# Designing a nanobody against a DUF1493 family protein

The binder covers a largely helical surface, where a run of acidic side chains lies beside aromatic residues and a loop. The target is a DUF1493 family protein from Cytophagales, possibly just one domain of it. All structures and outcomes here are computed, not measured.

Target sequence: MDNLERLTVLLEKHGVNRSKIKLTSTIQSFGFGPDEIDDFFDEFGETFHIDGKNYNYYDYFFEMVHPIYMIKDVYNRVFYPSKIKKLEITIDHLLRVIESGEWFKPIQQ

Starting nanobody: QVQLVESGGGLVQAGGSLRLSCAASGRTFTDYLMGWFRQAPGKERESVAAISAYFLTTHYADSVKGRFTISRDNSKNTVYLQMNSLKPEDTAVYYCAADGRRSRLDVENVAYWGQGTQVTVSS

Co-folded model of the target and the binder:
């Protein structure tokens, strides 16, 4: 079983519809809550033998929300979009991480 | 069942350091998000730090970021909390916690608690 199929099976286990899983799809687009993101990445690390030494959650995802932080995040998105930009994690990037055996930041286009 | 036993607490001067350990007994340590909570007298128990089982994702309370470091050694079924630059407001009973969810620790969702270890920071 190739790594794309193994990754697809893992994503399906975590509730992602197979039809949405394309190389350009982002983890951010799958509707995960913060708990589900941590669950997925922990099992990803287990399955593919990758630790998250260089992984910083807040490079990719907003802090789970106290209501005041929600209002601030919305404000920043409207008025300061460059301040709130988060790196996207594509399926292709995850495959590159699997091939390399370690986490590294995606290249922003 | 999982039993959690904390150690490493004690009295320390402000600016000092302590390292807490939490030994877990049980066959499912790697299924758990592990972490530390603390409770000062008359206060509610609060989350301090958490670490996931395999990807080792960490989360910290804002009040301890940059000063505290959580780590785990799955071969020893042990989680650690390195506490540096301690302040009197860090004085509390520190509890090791295990949760069956691979998410941030929440007091209401913790499956197993340790008995606690006292940390006292004098000025």
């Amino acid at each position: 079983m190739d790594n794309l199929e193994r990754l697809t099976v893992l994503l399906e286990k975590h509730g992602v519809n197979r039809s949405k899983i394309k190389l350009t799809s982002t983890i951010q687009s799958f509707g995960f809550g913060p708990d589900e993101i941590d669950d997925f990445f922990d099992e990803f690390g287990e399955t593919f033998h990758i630790d998250g030494k260089n992984y910083n959650y807040y490079d990719y995802f907003f802090e789970m929300v106290h209501p005041i932080y929600m209002i601030k995040d919305v404000y920043n998105r409207v008025f300061y979009p460059s301040k709130i930009k988060k790196l996207e994690i594509t399926i292709d990037h995850l495959l590159r991480v699997i091939e390399s055996g370690e986490w590294f930041k995606p290249i922003q286009q | 069942q999982v039993q959690l036993v904390e150690s490493g607490g004690g009295l320390v001067q402000a600016g000092g350091s302590l390292r807490l350990s939490c030994a877990a007994s049980g066959r499912t340590f790697t299924d758990y998000l592990m972490g530390w909570f603390r409770q000062a007298p008359g206060k509610e128990r609060e989350s301090v730090a958490a670490i996931s089982a395999y990807f080792l994702t960490t989360h910290y309370a804002d009040s301890v970021k940059g000063r505290f470091t959580i780590s785990r050694d799955n071969s020893k079924n042990t989680v650690y909390l390195q506490m540096n630059s301690l302040k009197p407001e860090d004085t509390a009973v520190y509890y090791c916690a295990a949760d069956g969810r691979r998410s941030r620790l929440d007091v209401e969702n913790v499956a197993y608690w340790g008995q606690g270890t006292q940390v006292t920071v004098s000025s």

Residues are numbered sequentially along each chain, not by an antibody scheme. Each trial edits the best binder so far, called the reference.

## Trial 1

Q: Is Y54H+S103D predicted to improve on the reference?

A: No, it is a large step backward. In the reference, CDR2's Tyr54 lies against target Asp42 and Glu46, hydrogen-bonding to both, and CDR3's Ser103 touches target Asp35. The variant cannot be placed reliably. An aspartate facing Asp35 may be repelled, but either edit could be responsible.

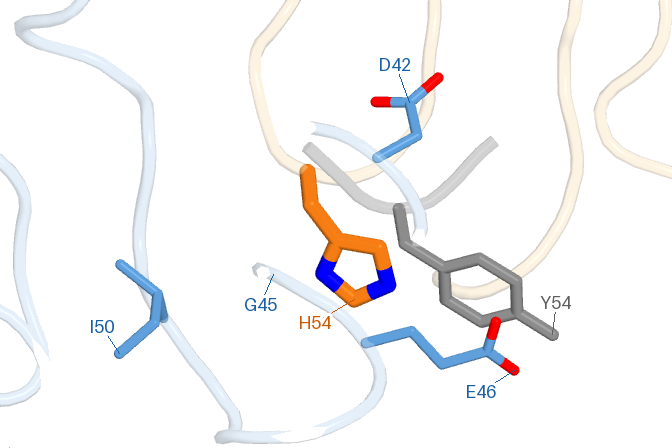
Y54H near target Asp42, Gly45, Glu46 and Ile50, with the old side chain gray, the new one orange and the target's residues blue. Here and below, any dashes link polar atoms that lie close in one sampled model; the discussion ignores those that don't recur across predictions.

## Trial 2

Q: Might H59W+S103D be expected to bind more poorly?

A: Yes, poorer binding is expected. CDR2's His59 hydrogen-bonds to target Asp38 and Tyr58 and rests on Tyr57. The variant's placement is uncertain. Tryptophan may crowd that site, though the added negative charge is again a suspect.

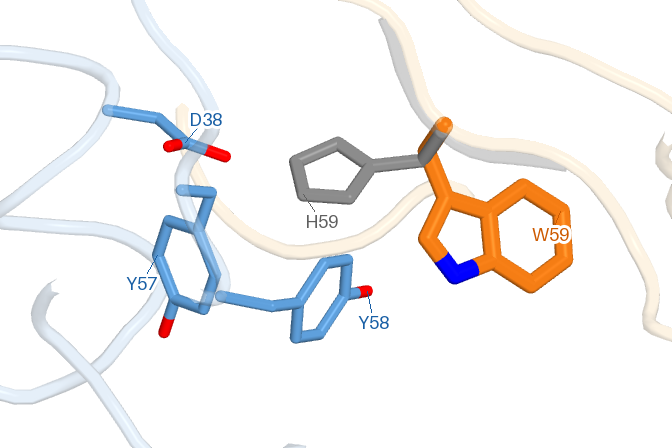
H59W laid onto the earlier pose, near target Asp38, Tyr57 and Tyr58.

## Trial 3

Q: True or false: A53V weakens predicted binding.

A: True, it weakens. Both alanine and valine at this CDR2 position make a backbone hydrogen bond to target Asp42, so the contacts do not explain the loss. A branched side chain may suit the loop less well.

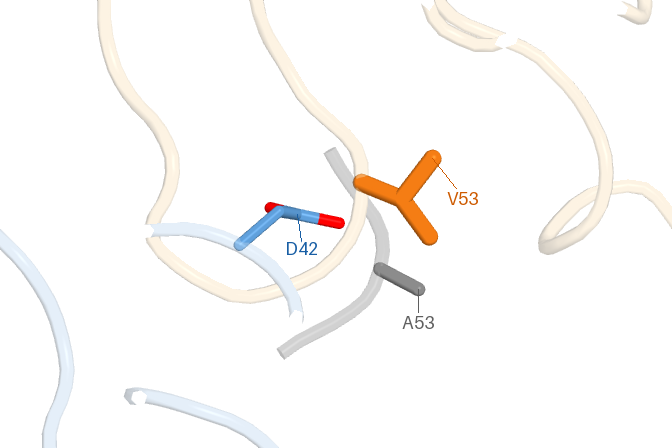
A53V beside target Asp42.

## Trial 4

Q: How is Y54W+R102Y predicted to bind compared with the reference?

A: More weakly. Trp54 reaches further, to target Gly45, His49 and Gly52, but lacks tyrosine's hydrogen bond to Glu46. In CDR3, Tyr102 hydrogen-bonds to Glu46 but gives up arginine's salt bridges with Asp42 and Glu46. Binder Asp31 also nears the like-charged Glu46. Poorer charge matching plausibly outweighs the wider contact.

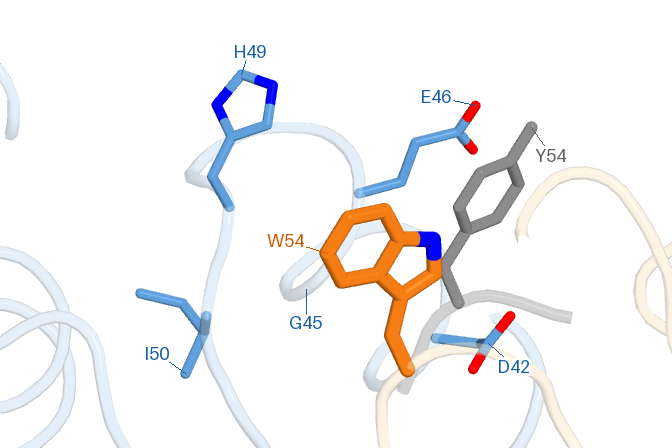
Y54W near target Asp42, Gly45, Glu46, His49 and Ile50.

## Trial 5

Q: Would you expect V107L to improve on the reference?

A: Yes, an improvement is predicted, and it becomes the reference. Neither side chain at this CDR3 position steadily touches the target. However, binder Leu56 now meets target Asp51, and binder Thr57 meets target Tyr55, suggesting an indirect effect on how CDR2 sits.

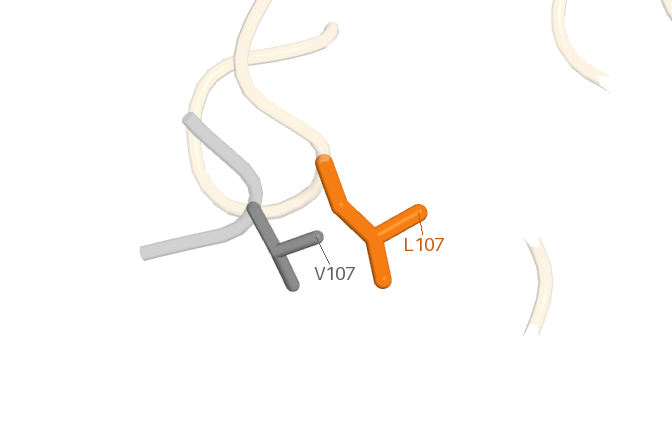
V107L, with no target residue close enough to draw.

## Trial 6

Q: Might L33A be expected to bind more poorly?

A: Yes, it should. This CDR1 position has no lasting target contact before or after, yet the binder shifts. Its Ala53 and Tyr54 lose their backbone hydrogen bonds to target Asp42, while Tyr54 and Phe55 gain contact with Gly45. Leucine may support CDR2 in this design.

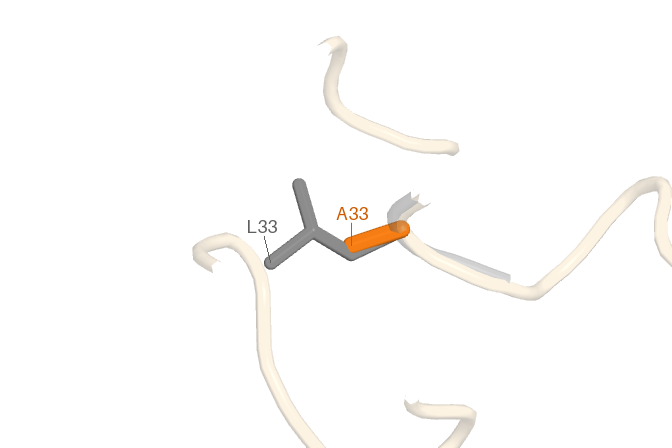
L33A, with the old binder laid onto the new pose and no target residue nearby.

## Trial 7

Q: True or false: G100E+D106Y makes a weaker binder in the model.

A: True, it becomes weaker. Neither CDR3 position holds a target contact, before or after. Binder Phe55 and Leu56 leave target Asp51, and Phe55 loses its backbone bond with Gly52, despite some new contacts nearby. Replacing a flexible glycine may disturb the loops, but the edits cannot be separated.

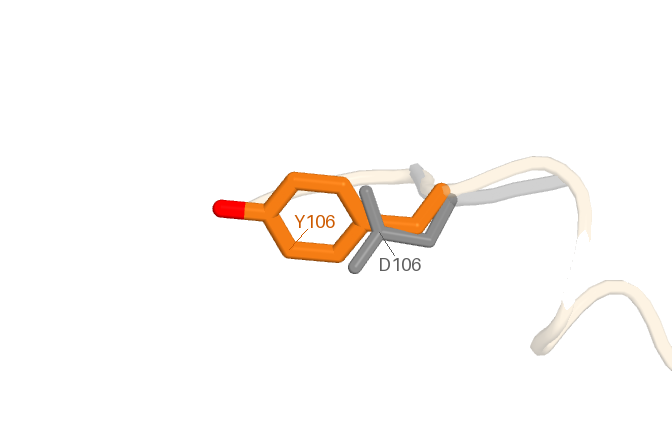
D106Y, with the old binder laid onto the new pose and no target residue nearby.

## Trial 8

Q: How does modelled binding of D99T+L107I compare with the reference?

A: It is weaker. These CDR3 positions also stay clear of the target. CDR2 again loses touch with target Asp51, and the backbone bond with Gly52 passes from binder Phe55 to Tyr54. The effect appears indirect.

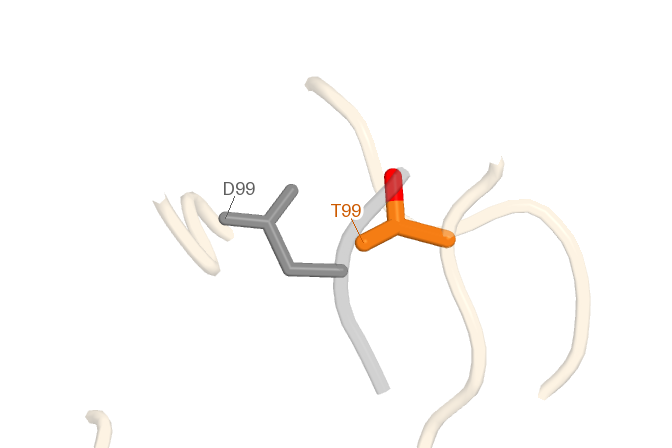
D99T, with no target residue close enough to draw.

## Trial 9

Q: Is F55Y+R101G predicted to be an improvement?

A: No, a major setback, with no dependable placement. In the reference, CDR2's Phe55 nestles among target Phe41, Phe44, Ile50, Gly52, Tyr55 and Trp103, a largely nonpolar pocket that may not accommodate a hydroxyl. Arg101 has no steady contact, but glycine there removes positive charge and could loosen CDR3.

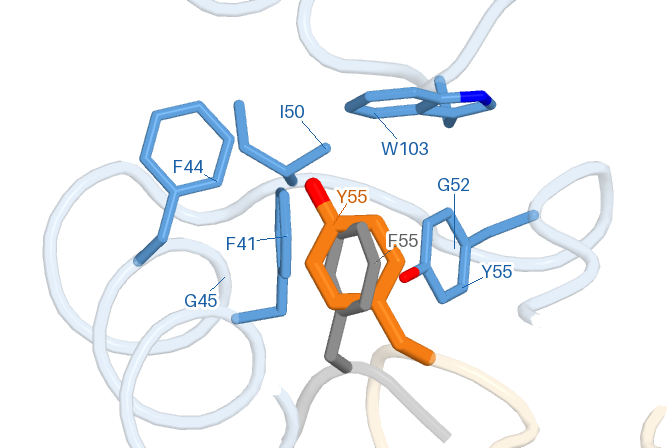
F55Y among target Phe41, Phe44, Ile50, Tyr55 and Trp103.

## Trial 10

Q: Might L56G+D106Y be expected to bind more poorly?

A: No, it should bind better, and both edits carry forward. Gly56 gives up leucine's contact with target Asp51 and only grazes Asp42. Tyr106, replacing an aspartate that made no contact, lies against target Asp35 and hydrogen-bonds to it. Trading an acid for a hydrogen-bond donor suits this surface, although D106Y made no such contact in trial 7, so Gly56 may share the credit.

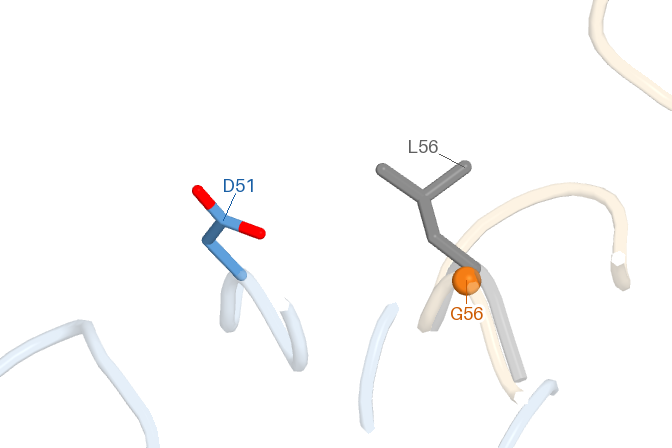
L56G near target Asp51.

## Trial 11

Q: True or false: Y54Q+T57G lowers predicted affinity.

A: True, and sharply. The edits remove the binder's ring against target Asp42 and Glu46 and its threonine against target Tyr55. The variant's position is unresolved, perhaps because CDR2 offers less surface and more flexibility.

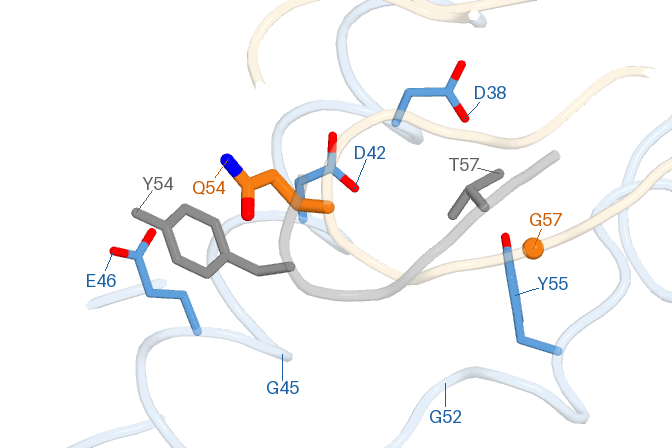
Y54Q+T57G near target Asp38, Asp42, Glu46 and Tyr55.

## Trial 12

Q: How is L33A+D99T expected to bind relative to the reference?

A: More tightly, so it becomes the reference. Neither position contacts the target, before or after. Binder Phe55 gains contact with target Asp42 and Asp51 but leaves Phe44, and Tyr54 moves from Asp42 toward Gly45. Removing a negative charge may help, though the contacts offer no clear explanation. Both edits appeared in poorer variants earlier, so context evidently matters.

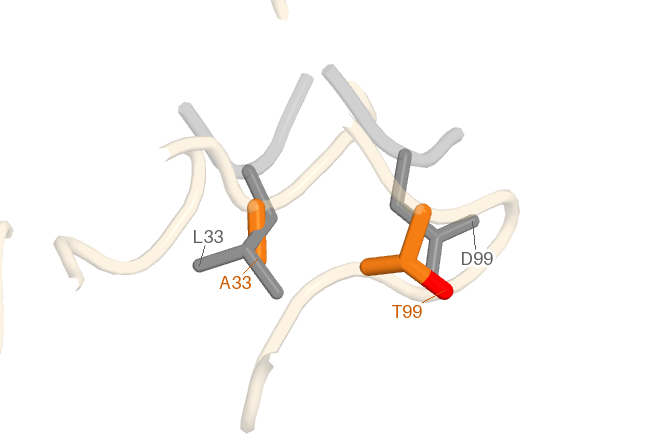
L33A+D99T, with no target residue close enough to draw.

## Trial 13

Q: Does Y106P improve on the reference in the prediction?

A: No, it falls far behind. Proline loses tyrosine's hydrogen bond and contact with target Asp35. Binder Arg102 also loses contacts with Asp39 and Asp42, and Arg104 with Asp38. Tyrosine probably helps anchor CDR3, and proline may additionally distort its backbone.

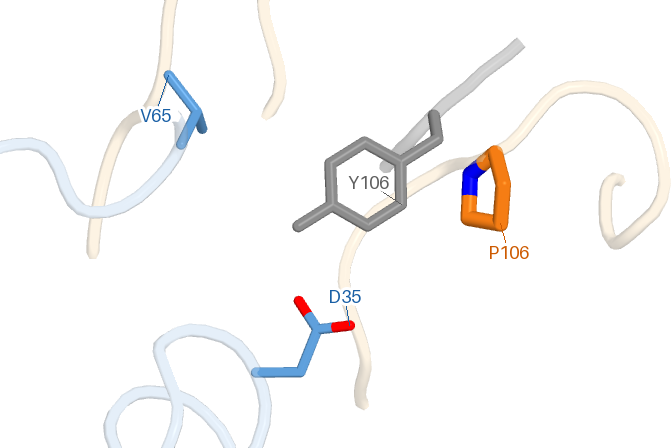
Y106P near target Asp35 and Val65.

## Trial 14

Q: Might H59V be expected to bind more poorly?

A: Yes, much more poorly. Histidine hydrogen-bonds to target Asp38 and Tyr58 and leans on Tyr57 and Tyr58. Short, nonpolar valine keeps none of this, and binder Thr57 also leaves target Tyr55. The site seems to need both reach and polarity.

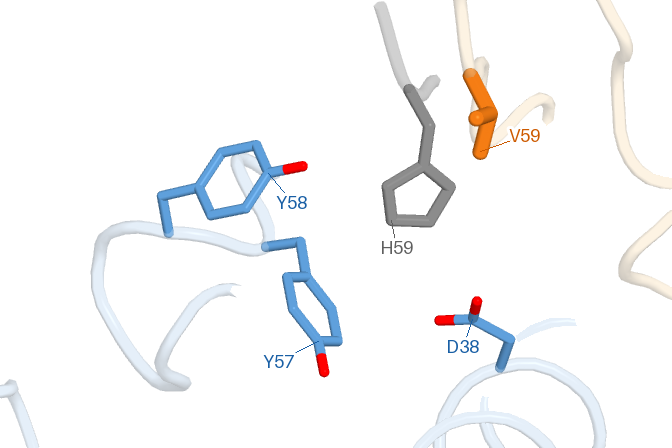
H59V near target Asp38, Tyr57 and Tyr58.

## Trial 15

Q: True or false: D31K+H59R weakens computed binding.

A: True, it weakens. CDR1's Lys31 removes the like-charge pairing with target Glu46 but finds no partner. Arg59 forms a salt bridge with Asp38 and still touches Tyr57, but loses Tyr58, while binder Arg101 loses its bridge with Asp39. Added positive charge apparently does not compensate for a poorer fit.

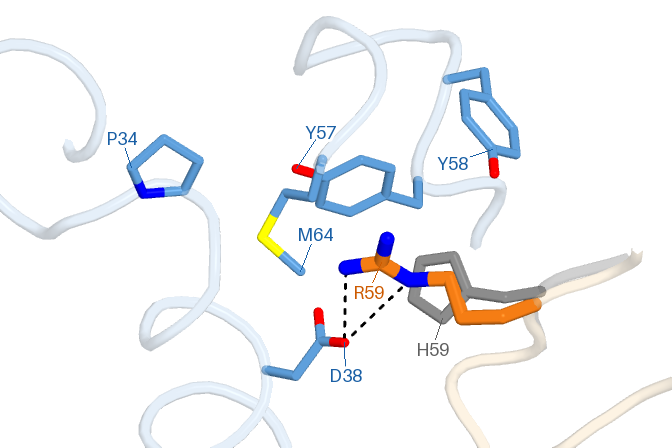
H59R near target Pro34, Asp38, Tyr57 and Tyr58.

## Trial 16

Q: How does predicted binding of R102I+S103A compare with the reference?

A: It is far weaker. Ile102 merely touches target Asp35, giving up arginine's salt bridges with Asp42 and Glu46. Ala103 loses serine's hydrogen bonds to Asp39 and just brushes Asp38. Binder Arg101 takes over the lost bridges but abandons its own with Asp39. Nonpolar side chains seem ill suited to these carboxylates.

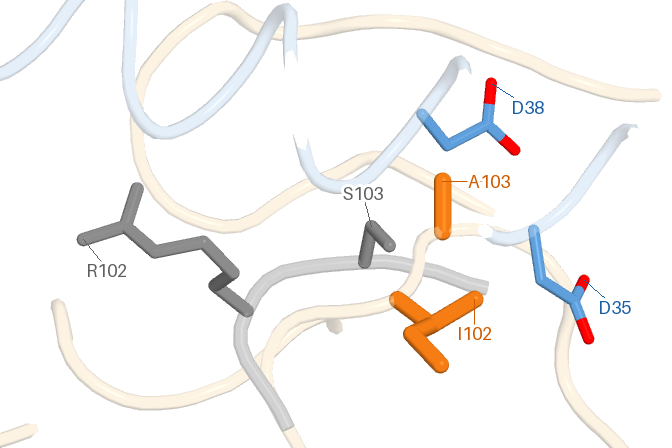
R102I+S103A near target Asp35 and Asp38, with the old binder laid onto the new pose.

## Trial 17

Q: Is R101L+R102N predicted to be an improvement?

A: No, a large step backward. Arg101 bridges to target Asp35 and Asp39, whereas leucine only skims Asp39. Asn102 hydrogen-bonds to Asp35 in place of arginine's bridges with Asp42 and Glu46. Losing this charge pairing is the likely cause.

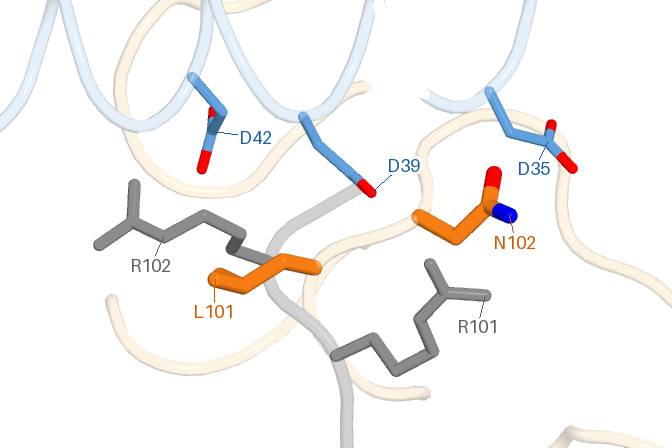
R101L+R102N near target Asp35, Asp39 and Asp42, with the old binder laid onto the new pose.

## What the target asks of a binder

The best design comes from trial 12 and carries L33A+L56G+D99T+D106Y+V107L. It is predicted to bind far better than the start, with a confidently modelled interface.

Final nanobody: QVQLVESGGGLVQAGGSLRLSCAASGRTFTDYAMGWFRQAPGKERESVAAISAYFGTTHYADSVKGRFTISRDNSKNTVYLQMNSLKPEDTAVYYCAATGRRSRLYLENVAYWGQGTQVTVSS

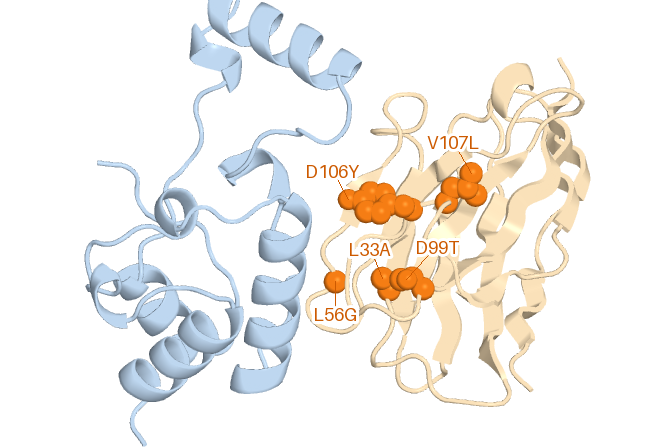
The final complex, with the target pale blue, the binder pale orange and side chains that differ from the start as orange spheres.

The predictions favor a CDR3 that meets the target's acidic helix with positive charges and hydrogen-bond donors. Binder Arg101 pairs with Asp35 and Asp39, Arg102 with Asp42 and Glu46, and Arg104 with Asp35 and Asp38. Ser103 bonds to Asp39, and Tyr106 to Asp35.

In CDR2, they favor a small residue at 53, with Ser52 and the loop's backbone gripping target Asp42. Tyr54 lies over Gly45 and Glu46, Phe55 fills the nonpolar pocket, and His59 links Asp38 with Tyr58. Positions 54 and 55 were changed only alongside other edits, so their preferences are less certain.

The predictions argue against neutral replacements for Arg102, valine at 59, proline at 106 and, more tentatively, an acid at 103. Positions away from the target, such as 33, 99 and 107, also matter, and are best judged together with the rest of the design.